User: A tyrosine stands on one helix of my target, a phage protein from Hyphomicrobiales, with several side chains of an 82-residue minibinder gathered around it.

Target: MTPLTSLGARAALDAAWNEVRSTVPHGYEEREHIRLAYIVAALVHVAEDEDDLAWRAKERFRQTTNV

Starting binder: SPPLSDLSPEELKKLVNELSKYLPPENRELFIELHMLVQKLSKEGKSPEEIKKELKKVIEKYDPDPDMKEIFLEVVDIMVDN

Predicted starting complex, target first:
Amino acid sequence: MTPLTSLGARAALDAAWNEVRSTVPHGYEEREHIRLAYIVAALVHVAEDEDDLAWRAKERFRQTTNV
Amino acid sequence: SPPLSDLSPEELKKLVNELSKYLPPENRELFIELHMLVQKLSKEGKSPEEIKKELKKVIEKYDPDPDMKEIFLEVVDIMVDN
């Protein structure tokens, strides 16, 4: 089983962001996009594939949103 | 986390660099250092609590802006909990 590539991780970030960005307060998009990027990076090595990474990142993003 | 232990330090740094392009440049080194330290301490068999403690020391050393510090503390929890 080949680990996720950096291209796959970026695709997961883009997919996750497209799904969650509507929940982000106006004026916070850049900071929350950065936060999601950090979450994706933290999960890269436990995810099975691109879809799993996006799902894990979205779940953690929503779970830890404190704003 | 087993997947992180499968990459060489150089391979991990390259992957993290690609993902760090969404980060302000001043925080890129901190981001890379956290990932490298998690890999090192995990390979040494350190407990989650020990790993979190060391990661927080690195965050305090860099003293990032308060908003970024909150993000890095969240990242520490994610990296260690997996």

How does the binder sit?

Reply: Its first, second and fourth helices surround that tyrosine, the target's Y38, and nearby A41 and A42, while its N-terminal loop lies by the target's H45 and V46. Every structure and binding outcome here is computed, not measured. Each mutant is compared with the parent sequence, the best so far. Replaced residues belong to the binder, and the partners they touch to the target.

User: L15 touches S6, and I71 lies against R35 and Y38. What do L15→E and I71→Y do?

Reply: Predicted binding is reduced. Y71 keeps both partners, but E15 only skims S6 through A9. A carboxylate may suit this small-residue surface poorly, though the two replacements cannot be separated.

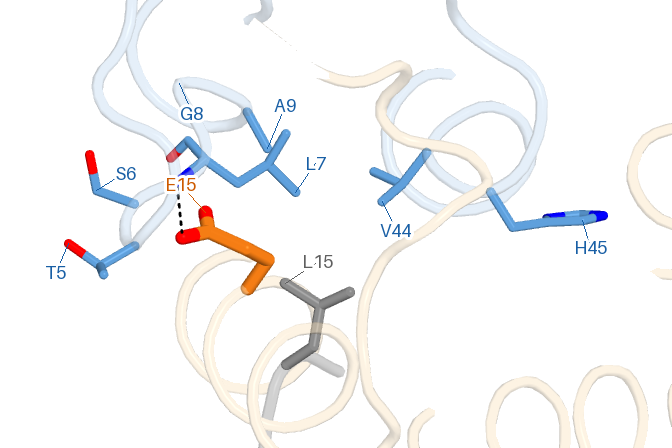
L15→E near target S6 to A9, with the old side chain gray, the new one orange and target residues blue. Throughout, dashed lines are the polar contacts of just the one model drawn; the description keeps to bonds found in a majority of the models.

User: S5 has no steady partner, F31 contacts Y38 and A41, and H35 contacts A41. What about S5→K, F31→L and H35→N?

Reply: They are expected to enhance affinity greatly, and all three enter the parent sequence. K5 forms a salt bridge with E48 and lies along V46, while the backbones of binder L4 and K5 hydrogen-bond to A47. L31 keeps the old partners, and N35 just grazes A41. The newly anchored loop is a plausible cause, but no replacement is isolated.

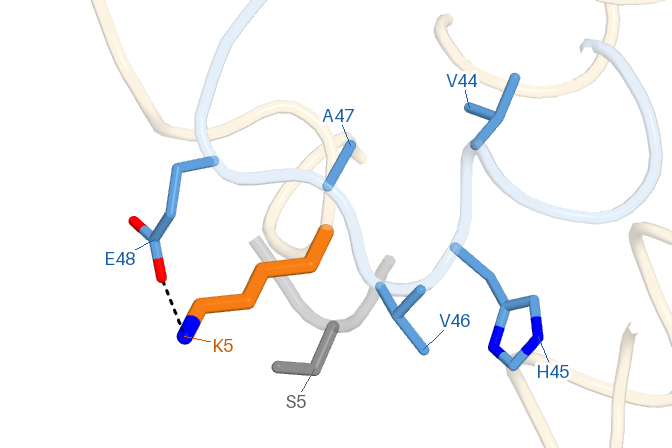
S5→K beside target V46, A47 and E48.

User: L4 now contacts A47, D49 and L53, with backbone bonds to A47 and E48, and N82 touches V46. Suppose L4→W and N82→F?

Reply: The pair is predicted to weaken binding. F82 stays on V46, but W4 moves to H45 and the binder's K5 loses its salt bridge. The indole may be too bulky for the leucine's place.

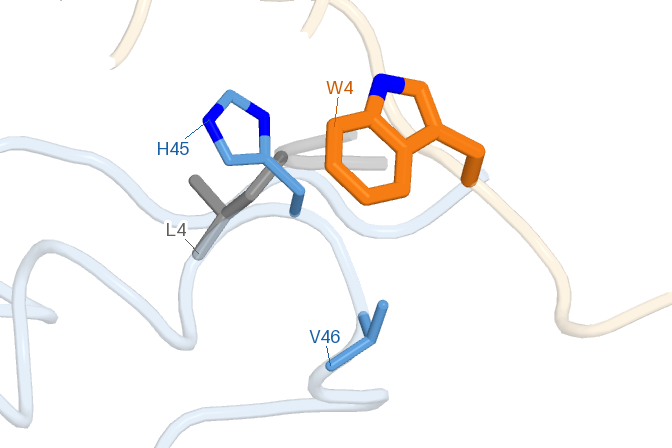
L4→W with target H45 and V46.

User: And L31→F with N82→M, where the old residues meet Y38 and A41, and V46, respectively?

Reply: The complex is predicted to be strongly destabilized. Both keep their partners, so their own contacts do not explain it, though the binder's loop loses several contacts with E48. The result hints that leucine suits position 31 better than the original phenylalanine.

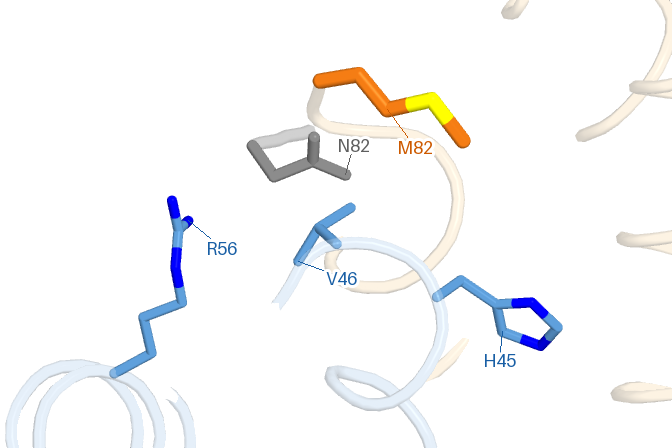
N82→M near target H45, V46 and R56.

User: E74 brushes R35 and T64, while I78 sits among I39, A42, L43 and R60. What follows from E74→T and I78→W?

Reply: Predicted binding is sharply reduced, and the binder cannot be placed reliably. Tryptophan may overfill the largely hydrophobic patch that holds isoleucine, although T74 could contribute.

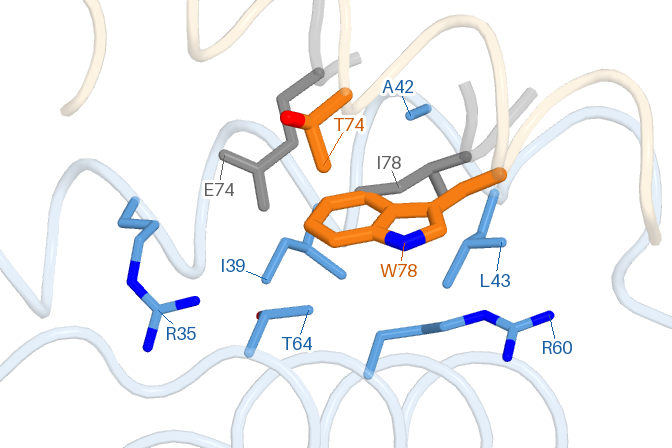
I78→W and E74→T, with target R35, I39, A42, L43, R60 and T64.

User: E18 lightly touches S6, as N35 does A41 and E74 does R35 and T64. How about E18→N, N35→K and E74→K?

Reply: These are predicted to be highly deleterious. N18 hydrogen-bonds to the S6 backbone and K35 to H45 and the A41 backbone, yet binder L4 loses A47. K74 only skims T64 and N66. Removing two acids and adding two lysines may be unfavorable near the target's arginines.

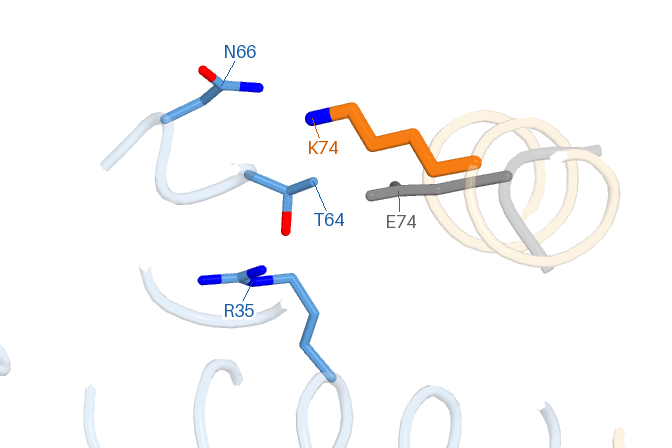
E74→K near target R35, T64 and N66.

User: L7 rests on T5, and L23 on I34, A37 and Y38. What of L7→Y and L23→V?

Reply: Predicted binding is essentially unchanged, so the parent sequence stays. Y7 reaches H45 and hydrogen-bonds to the V44 backbone, perhaps offsetting binder L4's loss of A47. V23 keeps I34 and Y38.

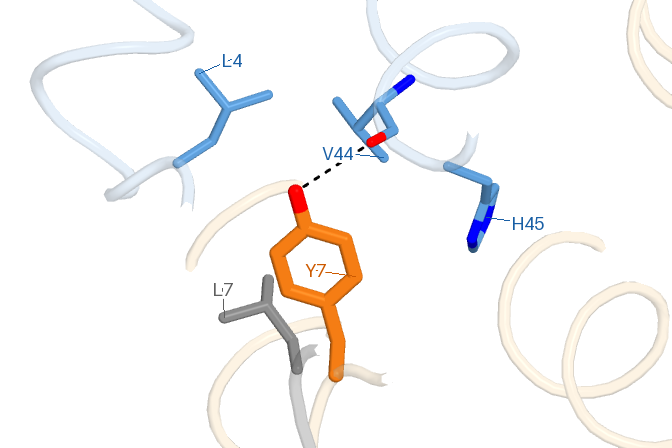
L7→Y beside target L4, V44 and H45.

User: N35 grazes A41, and V38 touches H45. What happens with N35→Q and V38→W?

Reply: This mutant is expected to reduce affinity substantially. Q35 hydrogen-bonds to the A41 backbone and W38 stays on H45, but binder L4 loses its hold on E48 and D49. The extra bulk may displace the loop.

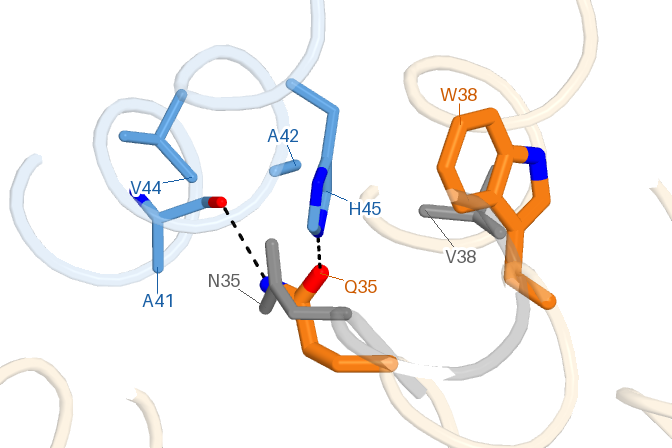
N35→Q and V38→W near target A41, V44 and H45.

User: L4 and K5 grip the loop around A47 and E48, and Y22 contacts R10 and L13 and hydrogen-bonds to D14. Consider L4→W, K5→H and Y22→R.

Reply: Binding is predicted to weaken. W4 and H5 shift to H45 and V46, and R22 trades the old partners for a salt bridge with E30. That bridge apparently cannot make up for losing the one to E48 and the backbone pairing.

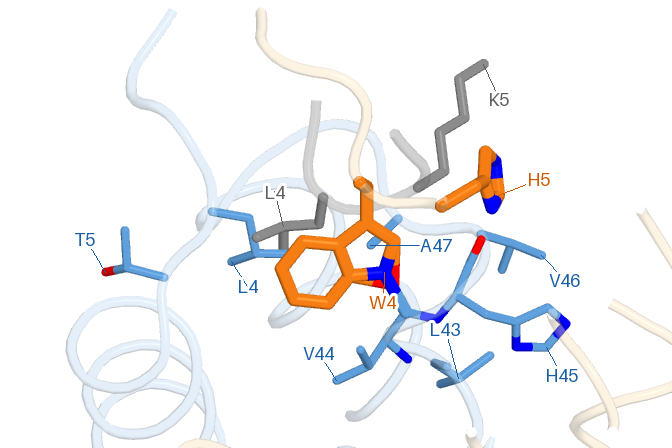
L4→W and K5→H near target H45, V46 and A47.

User: E18 brushes S6, P24 brushes Y38, and F72 lies against Y38. What about E18→L, P24→A and F72→Q?

Reply: A large reduction in affinity is expected. L18 contacts the target's S6, L7 and R10, A24 has no steady partner, and Q72 remains on Y38. A polar amide probably covers that ring less well than phenylalanine, and losing proline may loosen the binder's loop there.

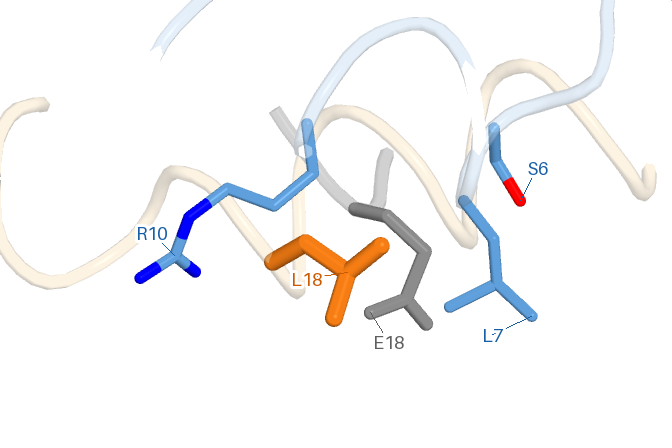
E18→L beside target S6, L7 and R10.

User: M79 contacts A42 and H45, with a backbone hydrogen bond to H45, and L23 spans I34, A37 and Y38. And with L23→V and M79→A?

Reply: The combination is predicted to be deleterious. V23 keeps only Y38, and A79 scarcely reaches A42. Since V23 is tolerated alongside Y7, losing methionine's long hydrophobic chain is the likelier cause.

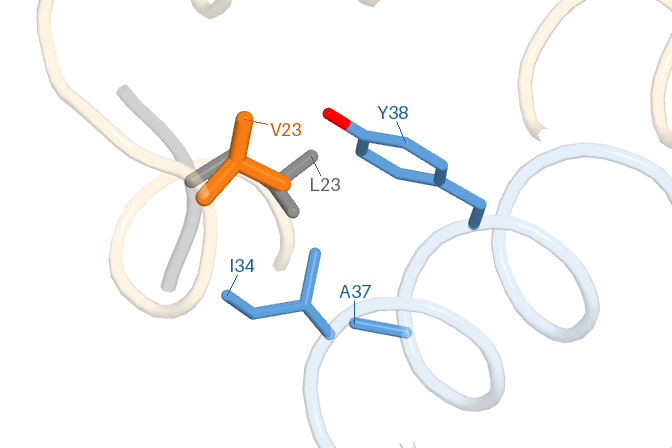
L23→V with target I34, A37 and Y38.

User: What about L4→I and M79→W, given L4's place by A47, D49 and L53, and M79's on A42 and H45?

Reply: They are predicted to destabilize the complex. W79 retains both partners, but I4 merely skims H45, and binder K5 loses its backbone bond to A47. Branching close to the backbone may hinder the pairing of the two loops.

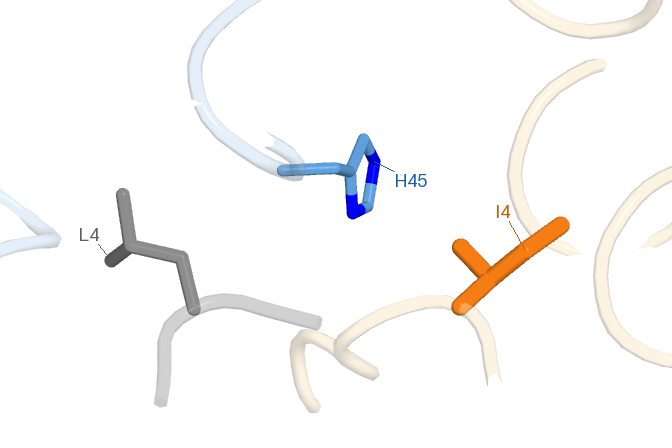
L4→I near target H45.

User: Take E18→D and L23→E, starting from a light touch on S6 and contacts with I34, A37 and Y38, respectively.

Reply: The effect is predicted to be roughly neutral, and neither is kept. D18 hydrogen-bonds to S6, while E23 lies along I34 and hydrogen-bonds to Y38. Position 23 seems exposed enough to accept a charge.

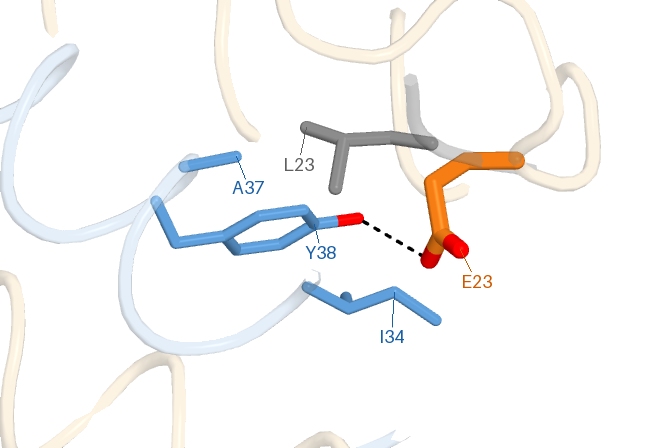
L23→E beside target I34, A37 and Y38.

User: L4 holds A47, D49 and L53, L7 touches T5, and L12 touches V44. How do L4→I, L7→V and L12→M fare?

Reply: Affinity is expected to fall. M12 keeps V44, V7 has no steady partner, and I4 again ends up just brushing H45. The repeat suggests that shape matters at position 4, since isoleucine is as hydrophobic as leucine.

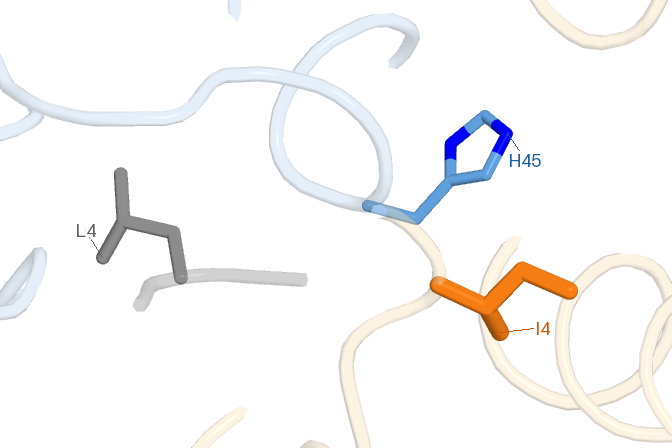
L4→I with target H45.

User: V38 contacts H45, V75 contacts Y38 and A42, and M79 contacts A42 and H45. What do V38→H, V75→S and M79→L give?

Reply: They are predicted to weaken binding severely, leaving no trustworthy binding arrangement. Changing three neighboring hydrophobic contacts, two to polar residues, may disrupt the center of the interface, but the blame cannot be divided.

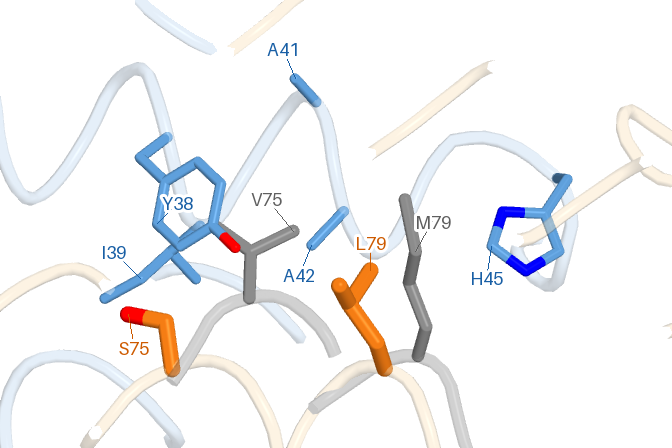
M79→L and V75→S, with target Y38, A42 and H45.

User: L15 lies on T5, A9 and V44, and L4 on A47, D49 and L53. What about L4→F and L15→V?

Reply: Predicted binding is improved, and both join the parent sequence. F4 preserves leucine's contacts and backbone bonds while adding T5, A9, V44 and E50. V15 keeps T5 and V44 but gives up A9. The phenyl ring appears to fill this pocket without displacing the loop, possibly using room freed by the smaller valine.

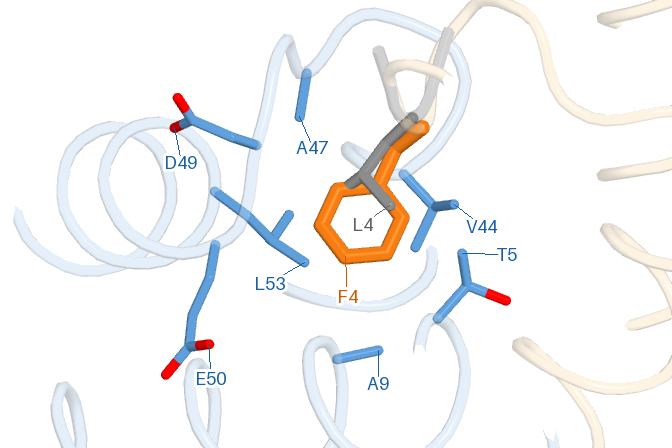
L4→F among target T5, A9, V44, A47, D49, E50 and L53.

User: I71 and V75 both touch Y38, and V75 also touches A42. Suppose I71→E and V75→S?

Reply: Predicted binding is about unchanged, so neither is adopted. E71 stays on Y38, while S75 only skims both partners. Binder Y22 regains R10, L13 and D14, which may compensate. Serine at 75 is evidently tolerable in this setting.

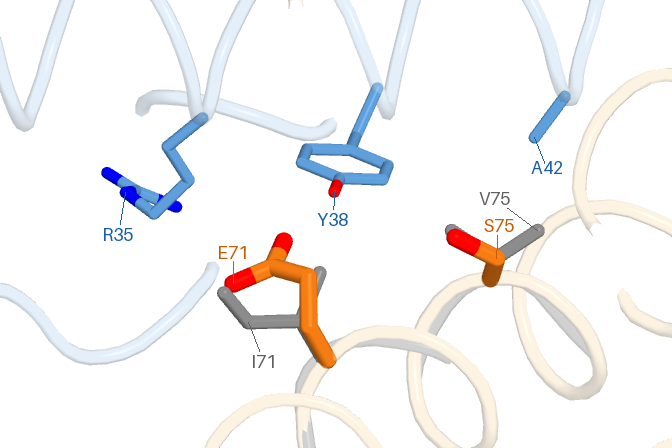
V75→S and I71→E near target R35, Y38 and A42.

User: L23 contacts I34 and Y38, and I71 contacts Y38. What about L23→V with I71→E?

Reply: The pair is predicted to strengthen binding and becomes the parent sequence. V23 keeps both partners, E71 just grazes Y38, and binder E18 gains R10. The contacts do not clearly explain the improvement, and neither replacement brings a gain in its other pairings.

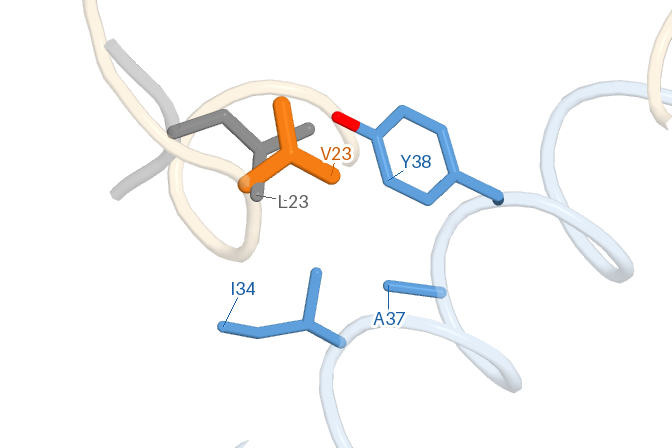
L23→V beside target I34, A37 and Y38.

User: Which sequence comes out best overall?

Reply: That last mutant, whose predicted binding is greatly improved over the start, with a confidently modelled interface. It carries L4→F, S5→K, L15→V, L23→V, F31→L, H35→N and I71→E.

Final binder: SPPFKDLSPEELKKVVNELSKYVPPENRELLIELNMLVQKLSKEGKSPEEIKKELKKVIEKYDPDPDMKEEFLEVVDIMVDN

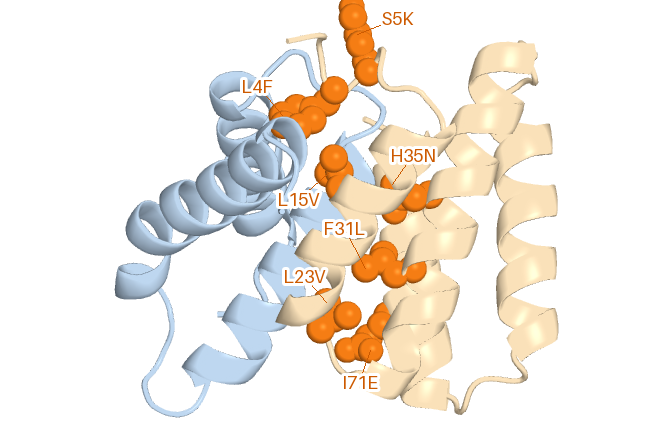
The final complex, with the target pale blue, the binder pale orange and side chains that differ from the start as orange spheres.

User: So what does this target want from a binder?

Reply: The predictions favor a binder loop paired backbone to backbone with the target's A47 and E48, with phenylalanine at binder position 4 filling the pocket by V44 and L53, and lysine at 5 bridging to E48. They also favor hydrophobic cover for the target's Y38 to H45 stretch from binder L31, V38, F72, I78 and M79, with a small hydrophobic residue at 15 and a compact asparagine at 35. Binder positions 23, 71 and 75 can accept polar side chains.

The models disfavor mutants with tryptophan or isoleucine at 4, tryptophan at 38, 78 or 79, alanine at 79, longer side chains at 35, or loss of the acid at 74. Because replacements always come in groups, each of these preferences is an inference.